A tyrosine, set on a strand among mostly nonpolar neighbors, marked the binding site on the target, a bacterial glyoxalase-like domain protein. The binder was a 125-residue nanobody. All structures and binding effects described here were predicted by computation, and none was measured in an experiment.

Target sequence: MQTHYLEIVTPDVDATCSALERIHGTTFSDPQMELGDARIAEMSDGGTIGVRAPMHSAEEAVARPYVLVEDIDAAVEAAREAGGEIALPPMEIPGRGKCAIYLLGGNQFGLWQTLP

Starting nanobody: EVQLVESGGGLVQPGGSLRLSCAASGVTFSTSIMGWFRQAPGKGREFVATHSRISDGSRTNYADSVKGRFTISRDNAGNSVYLQMNSLRAEDTAVYYCLFSASKTDYLAFPFGYWGQGTQVTVSS

The predicted pose of the binder on its target:
Amino acid sequence: MQTHYLEIVTPDVDATCSALERIHGTTFSDPQMELGDARIAEMSDGGTIGVRAPMHSAEEAVARPYVLVEDIDAAVEAAREAGGEIALPPMEIPGRGKCAIYLLGGNQFGLWQTLP
Amino acid sequence: EVQLVESGGGLVQPGGSLRLSCAASGVTFSTSIMGWFRQAPGKGREFVATHSRISDGSRTNYADSVKGRFTISRDNAGNSVYLQMNSLRAEDTAVYYCLFSASKTDYLAFPFGYWGQGTQVTVSS
Repeated sequence: MQTHYLEIVTPDVDATCSALERIHGTTFSDPQMELGDARIAEMSDGGTIGVRAPMHSAEEAVARPYVLVEDIDAAVEAAREAGGEIALPPMEIPGRGKCAIYLLGGNQFGLWQTLP
Repeated sequence: EVQLVESGGGLVQPGGSLRLSCAASGVTFSTSIMGWFRQAPGKGREFVATHSRISDGSRTNYADSVKGRFTISRDNAGNSVYLQMNSLRAEDTAVYYCLFSASKTDYLAFPFGYWGQGTQVTVSS
């Protein structure tokens, strides 16, 4: 099991990025449009952390991990069978693959299938 | 495959009005959220308005800067969304982008949806 993307949704993007830069000795990018204007940093294991603002007033602040999967349709079905509620069905991210979101145990979980 | 086509942008004087349209094709989802975001020169992309069509009904959300001036609406089929922009100001000048997301809730992120190419709105005297 490998985290591909860790999404941090916060109203305080620049302050959060600055704190994480000091804590971990990393550097966050300029905003990435395909990731909701997230500023991103590479993790040492090849995963990515992204920090972005809520995109509208109903969106909750959250830390959401996206686990790498080979077959996102099969993974979504497995999540449903395990008692997860599918909140976002598989959707394309231009240039980055597909993602989905499920709810389980009061938490939000992501799935990510990279490009072939 | 979902495709979004925006139209209705242009040049308008302060206090004027424009109506933006966005048509989605290739849509097969029973729930969806459509909306508008904008990007002014040298700034990040900013939320403007959404129309959510989810299992417990429909809802609209507006950025505070546009409340009372902009109205989002959606056609009966739900594949087109409109933004009526009234009392336009210079600070409304931006490229306006349409969003379509298959999200089943409006409390989750929409960065993982389909985006249009954008339509330019310029408010200048």

Numbering ran sequentially along each chain, without an antibody scheme. The nanobody began by binding mostly through its CDR3 loop, with Phe112 against the target's Tyr66, helped by Phe29 in CDR1 and a few framework residues. Each round changed the nanobody and compared it with the reference, the best design up to that point. Substitutions were in CDR3 unless noted.

Round 1 combined p.Ala109Tyr and p.Phe112Glu, and ranked below the starting design. Ala109 had made a backbone hydrogen bond to the target's Glu59, while Phe112 had rested on the target's Glu7, Tyr66, Ile93 and Cys99. The variant had no reliable pose. A carboxylate probably suited this largely nonpolar, partly acidic pocket poorly, although the bulkier residue at 109 may also have mattered.

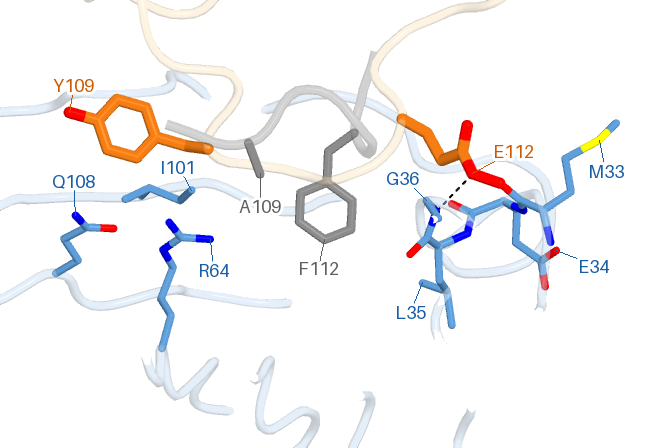
The substitutions p.Phe112Glu and p.Ala109Tyr are shown with target Leu35, Arg64 and Ile101, old side chains in gray, new ones in orange and target residues in blue. Each close-up shows one of several predicted models, with close polar atoms joined by dashes; only those that persist from model to model count as bonds in the text.

In round 2, p.Ser101Lys and p.Tyr107Asn scored far below the reference. Ser101 had grazed the target's Leu88 and Met91, and Tyr107 had lain against the target's Glu60, their backbones hydrogen bonded. The complex could not be modelled with confidence. Placing a charge beside nonpolar residues and removing an aromatic ring were both plausible costs.

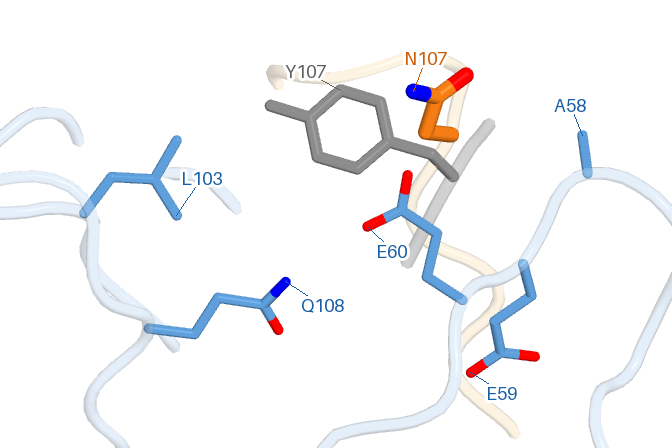
The substitution p.Tyr107Asn is shown with target Ala58, Glu59 and Glu60.

Round 3 introduced p.Ala102Asn, p.Leu108Ile and p.Pro111Ala, which ranked about level with the reference and were not kept. Asn102 held the target's Pro89 but lost Met91. The nanobody's Ile108 traded the target's Ala87 for Ile101 while still touching Gln108. Of the target's Leu35, Gly36, Arg52 and Met55, all contacted by Pro111, alanine reached only Arg52. The proline's broad contact therefore seemed dispensable, unless the other changes compensated.

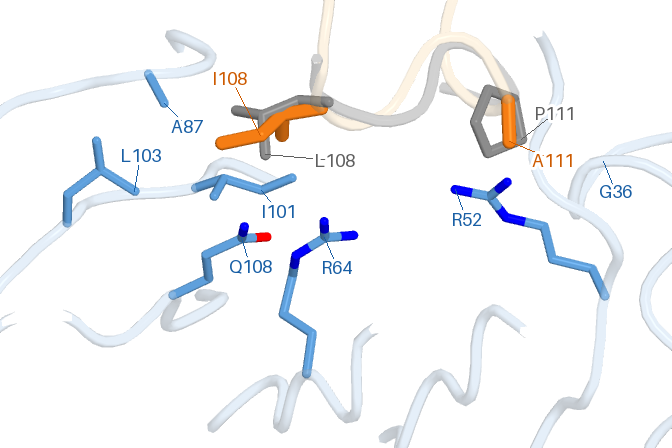
The substitutions p.Pro111Ala and p.Leu108Ile are shown with target Arg52, Ile101 and Gln108.

With p.Asp106Glu and p.Phe112Trp in round 4, the modelled interaction got stronger, and this variant became the reference. The new tryptophan kept the target's Tyr66, Ile93 and Cys99, dropped Glu7, and reached the target's Tyr5, Leu35, Leu88 and Trp112. It also hydrogen bonded to Tyr66, which a phenyl ring could not do. Glu106 only brushed the target's His56 and Ala58, losing the backbone hydrogen bond from position 106 to His56. Better filling of the pocket was the likelier explanation, though neither substitution was tested alone.

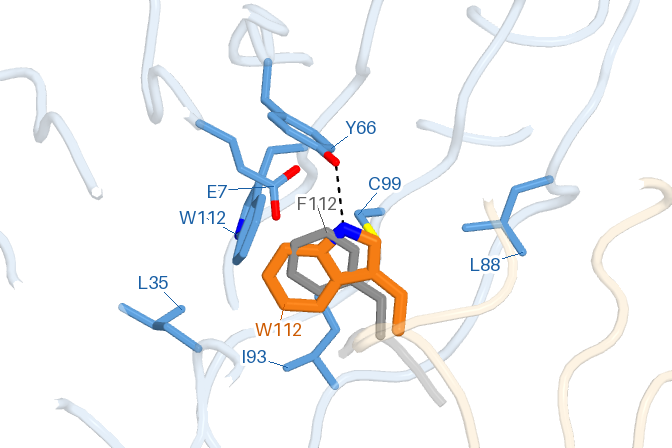
The substitution p.Phe112Trp is shown with target Leu35, Tyr66, Leu88, Ile93 and Trp112.

Round 5 paired p.Ala102Trp with p.Trp112Leu and was predicted to diminish binding sharply. No dependable pose emerged. Leucine offered neither the indole's broad face nor its hydrogen bond to the target's Tyr66, and tryptophan may have been too large for the spot where Ala102 had met the target's Pro89.

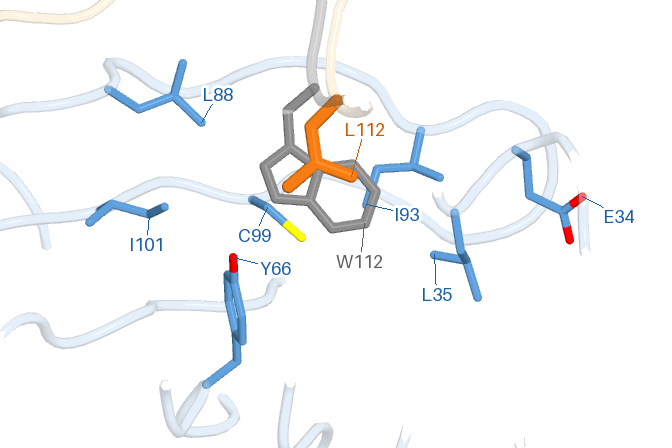
The substitution p.Trp112Leu is shown with target Leu35, Tyr66, Leu88 and Ile93.

Round 6 tried p.Ala102Pro, p.Lys104Leu and p.Tyr107Trp, and ranked lower than the reference. Pro102 added the target's Leu88 and Met91 to its Pro89 contact, and Trp107 added the target's Gln108 to Ala58. Leu104 preserved the backbone hydrogen bond with the target's Ala87 but no longer packed against it. Framework residues Phe47 and Asn61 also left the target's His56. These mixed changes did not clearly explain the decline.

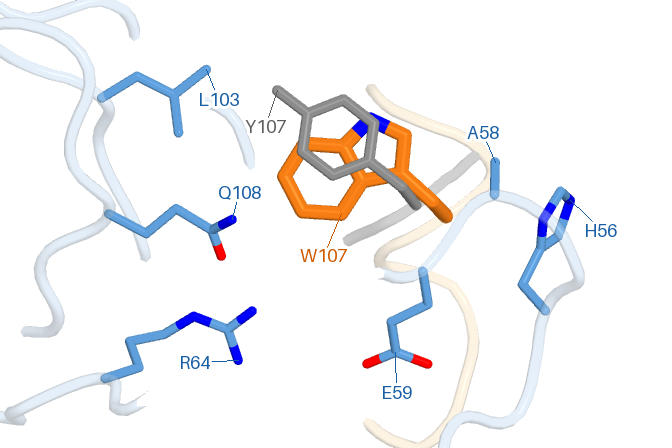
The substitution p.Tyr107Trp is shown with target His56, Ala58 and Gln108.

Round 7 used only p.Ala102Pro and p.Lys104Leu, and also scored below the reference. Pro102 made the same wider contacts, and this time Leu104 retained both the packing and the hydrogen bond with the target's Ala87. The contacts offered no reason for the loss, but it evidently did not require Trp107.

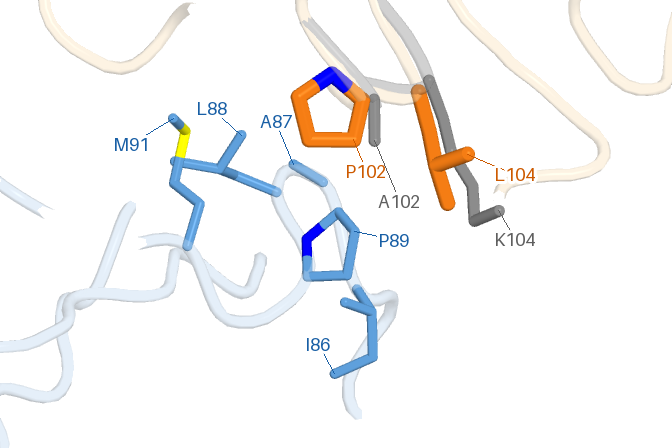
The substitutions p.Ala102Pro and p.Lys104Leu are shown with target Ala87, Leu88, Pro89 and Met91.

In round 8, p.Phe29Gly in CDR1 and p.Tyr107Arg made the modelled interaction weaker. Arg107 moved from the target's Ala58 to Glu60, forming a salt bridge and a backbone hydrogen bond. Meanwhile Gly29 lost phenylalanine's contact with the target's Pro89, and Ala102 left that residue too. An exposed salt bridge competes with water and may not have repaid the lost packing.

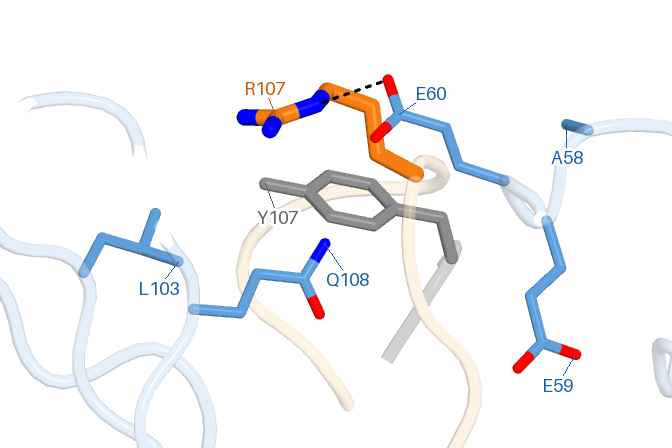
The substitution p.Tyr107Arg is shown with target Ala58, Glu59 and Glu60.

Round 9 brought together p.Ala102Pro, p.Tyr107Trp and p.Pro111Ala, which were predicted to boost binding and were carried forward. Pro102 again covered the target's Leu88, Pro89 and Met91, while Trp107 spread from the target's Ala58 across His56, Glu59 and Gln108. Ala111 retained only the target's Arg52, and the nanobody's Tyr114 gained a hydrogen bond to the backbone of the target's Glu92. Relative to round 6, this design kept Lys104 and had Ala111. Either leucine at 104 had been costly, or alanine at 111 let the loop settle better, or both.

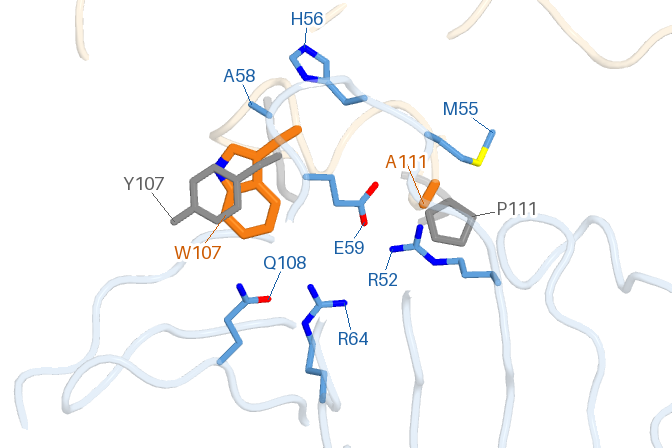
The substitutions p.Tyr107Trp and p.Pro111Ala are shown with target Arg52, His56, Ala58, Glu59 and Gln108.

Round 10, with p.Ser103Val, p.Gly113Val and p.Tyr114Trp, ranked far lower. The valines made only the faint contacts of their predecessors, 103 with the target's Ala87 and Leu88, and 113 with the target's Met91. Trp114 stayed on Met91 but lost the hydrogen bond to the target's Glu92, and Trp107 slipped off the target's His56 and Glu59. Branched side chains may have strained the loop, especially where glycine had allowed backbone freedom.

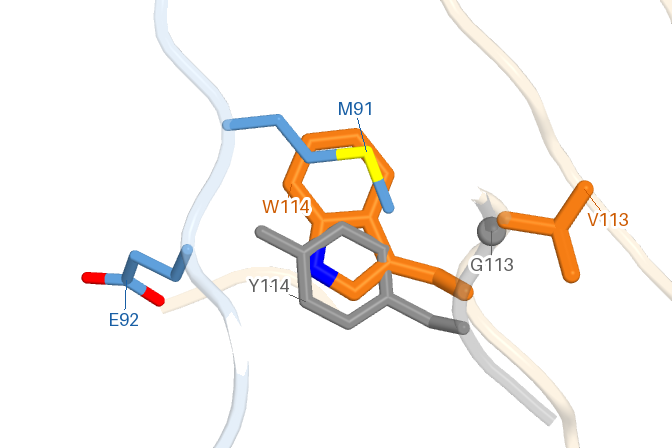
The substitutions p.Tyr114Trp and p.Gly113Val are shown with target Met91 and Glu92.

Round 11 tested p.Trp112His and p.Gly113Met, and the modelled interaction weakened. Histidine kept the hydrogen bond to the target's Tyr66 and gained Met91, but no longer reached the target's Glu7, Leu35 or Trp112. Met113 found the target's Met55, while Trp107 again lost the target's His56 and Glu59. The pocket hydrogen bond thus seemed insufficient alone, though replacing the glycine could have shared the blame.

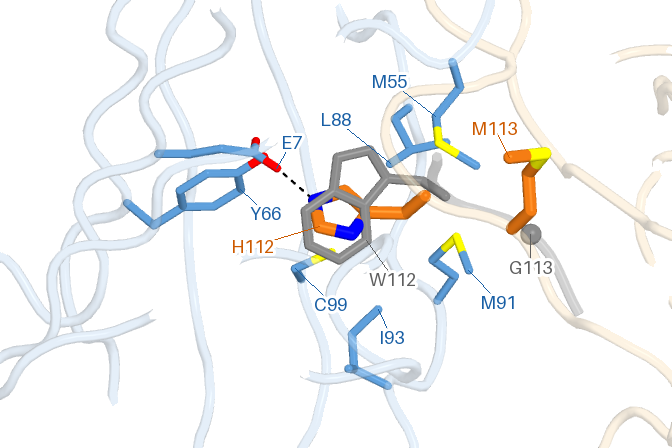
The substitutions p.Trp112His and p.Gly113Met are shown with target Met55, Tyr66, Leu88 and Ile93.

In round 12, p.Thr105Val and p.Phe110Pro scored above the reference and replaced it. Val105, like threonine, only skimmed the target's Ala87. Pro110 kept phenylalanine's contact with the target's Met55 but gave up His56. Elsewhere, Pro102 left the target's Pro89, and Lys104 came near the target's similarly charged Arg80. The contacts did not account for the gain; proline may have stiffened the loop in a useful shape.

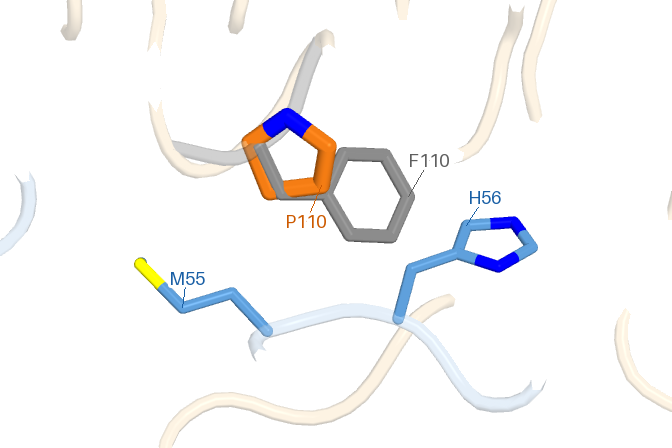
The substitution p.Phe110Pro is shown with target Met55 and His56.

Round 13 made p.Phe29Leu in CDR1, p.Val105Leu and p.Leu108Asn, and predicted binding fell steeply. Leu29 lost a marginal contact with the target's Pro90, while Leu105 settled against the target's Ala87. The nanobody's Leu108 had packed on Ala87 and the target's Ile101, but asparagine only loosely approached the target's Arg52, Glu59, Arg64 and Ile101. Trp107 also lost the target's His56 and Gln108. Exchanging a fitted nonpolar side chain for an amide was the most plausible cost.

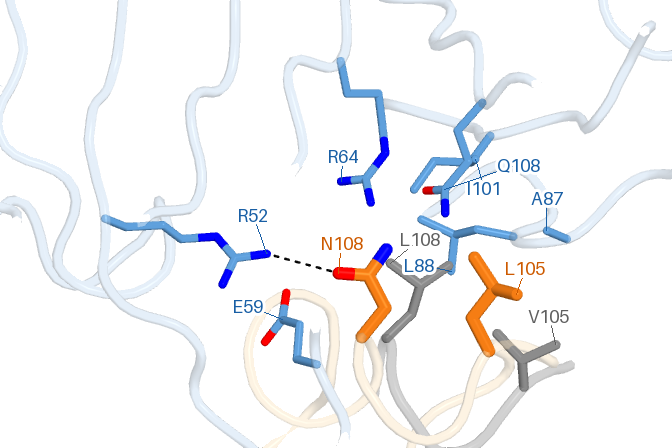
The substitutions p.Leu108Asn and p.Val105Leu are shown with target Arg52, Arg64, Ala87 and Ile101.

Round 14 coupled p.Ser103Trp with p.Trp112Phe and scored far below the reference, without a trustworthy pose. Phenylalanine gave up pocket coverage and the hydrogen bond to the target's Tyr66, yet it had supported a pose in the starting design. That cast suspicion on Trp103 as well, a large ring where serine had just fringed the target's Ala87, Leu88 and Pro89.

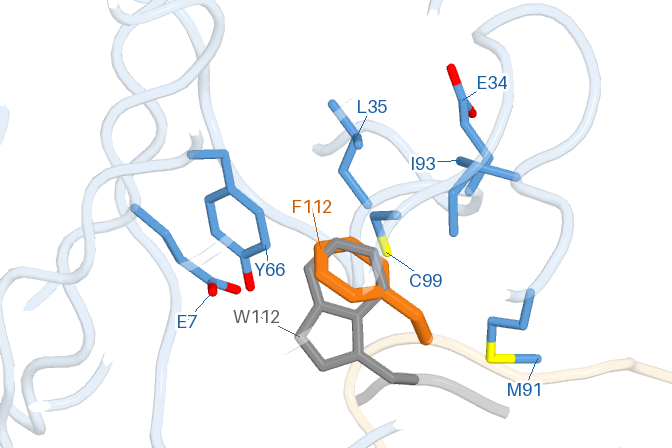
The substitution p.Trp112Phe is shown with target Leu35, Tyr66, Ile93 and Cys99.

With p.Lys104Trp, p.Glu106Leu and p.Tyr114Pro, round 15 ranked much lower. Lys104 had been hydrogen bonded through its backbone to the target's Ala87, Glu106 had lightly touched the target's His56, and Tyr114 had engaged the target's Met91 and Glu92. The variant's placement was too uncertain to show new contacts. Proline removed an aromatic ring and constrained the backbone, which may have outweighed any relief of repulsion from the target's Arg80.

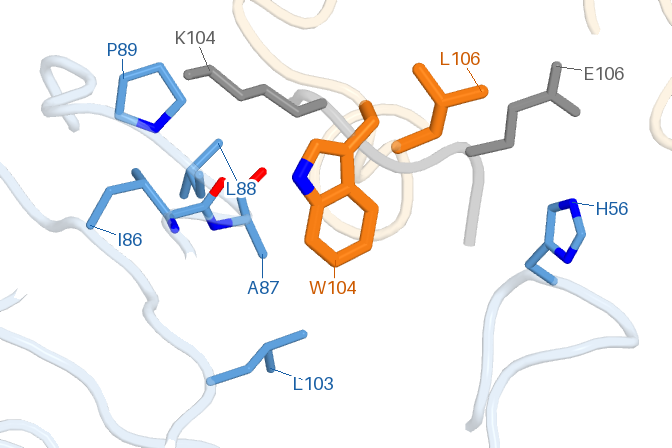
The substitutions p.Lys104Trp and p.Glu106Leu, laid onto the earlier design's pose, are shown with target His56, Ala87 and Leu88.

In round 16, p.Gly113Ile and p.Tyr114Val left the modelled interaction much weaker. Ile113 reached the target's Met55, where glycine had only grazed Met91. Val114 scarcely met the target's Met91 and lost tyrosine's hydrogen bond to Glu92, and Trp107 moved off the target's His56 and Ala58. As in rounds 10 and 11, replacing Gly113 coincided with a displaced Trp107, suggesting an effect on the whole loop.

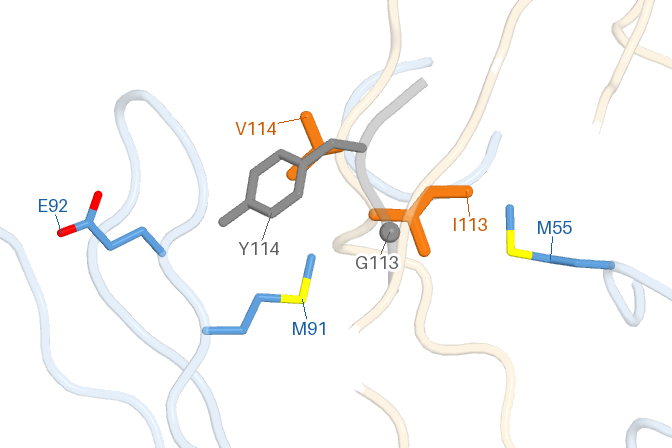
The substitutions p.Tyr114Val and p.Gly113Ile are shown with target Met55, Met91 and Glu92.

Round 17 applied p.Pro102Leu, p.Trp107Asn and p.Leu108Phe, and was predicted to diminish binding greatly. The nanobody shifted on the target. Leu102 exchanged the target's Leu88 and Met91 for Pro89. Asn107 left the target's His56 and Ala58, lay against Glu59, and hydrogen bonded to Gln108 and the backbone of Glu60. The nanobody's Phe108 abandoned the target's Ala87 and Ile101 for Met55 and a backbone hydrogen bond to Arg52. The new polar contacts apparently could not replace the lost fit.

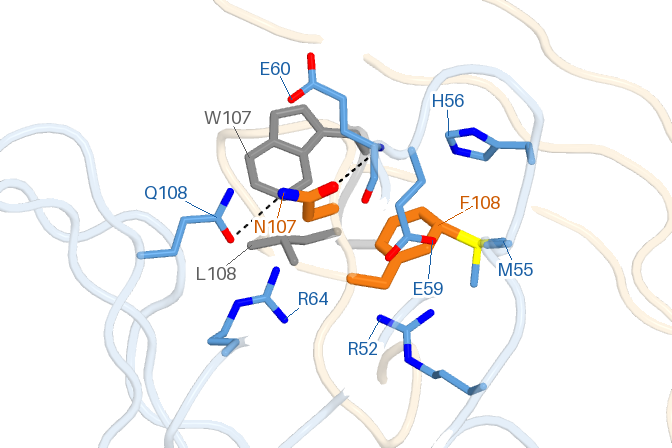
The substitutions p.Trp107Asn and p.Leu108Phe are shown with target Arg52, Met55, Glu60 and Gln108.

The round 12 design was the best overall and ranked far above the start, with a confidently predicted interface. It carried p.Ala102Pro, p.Thr105Val, p.Asp106Glu, p.Tyr107Trp, p.Phe110Pro, p.Pro111Ala and p.Phe112Trp.

Final nanobody: EVQLVESGGGLVQPGGSLRLSCAASGVTFSTSIMGWFRQAPGKGREFVATHSRISDGSRTNYADSVKGRFTISRDNAGNSVYLQMNSLRAEDTAVYYCLFSPSKVEWLAPAWGYWGQGTQVTVSS

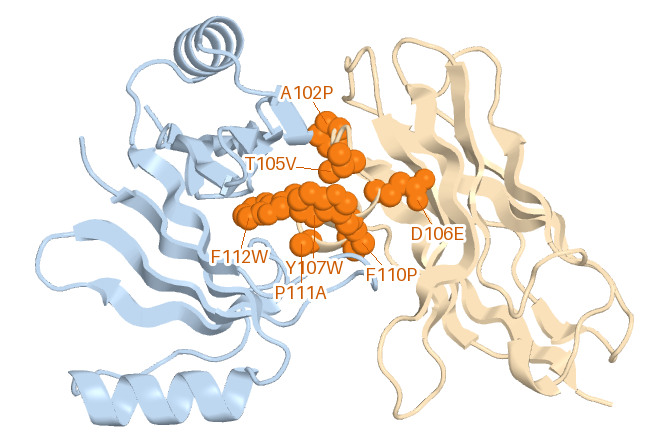
The whole final complex is shown with the target in pale blue, the nanobody in pale orange and side chains that differ from the start as orange spheres.

Because substitutions always came in groups, the preferences at individual positions remained inferences. The predictions favored tryptophan at nanobody position 112, filling the pocket lined by the target's Leu35, Leu88, Ile93, Cys99, Ile101 and Trp112 and hydrogen bonding to Tyr66. Around it, they favored a broad aromatic at 107 over the target's His56, Ala58 and Gln108, an aliphatic residue at 108 against the target's Ile101, and tyrosine at 114 beside the target's Met91 and Glu92. Lysine at 104, its backbone paired with the target's Ala87, persisted despite the nearby Arg80. Compact residues appeared to suit the rest of the loop: proline at 102 and 110, alanine at 111, serine at 103 and glycine at 113. The predictions disfavored designs that shrank or charged the side chain at 112, added bulk at 103 or 113, replaced Tyr114, or traded packing at 107 and 108 for polar contacts.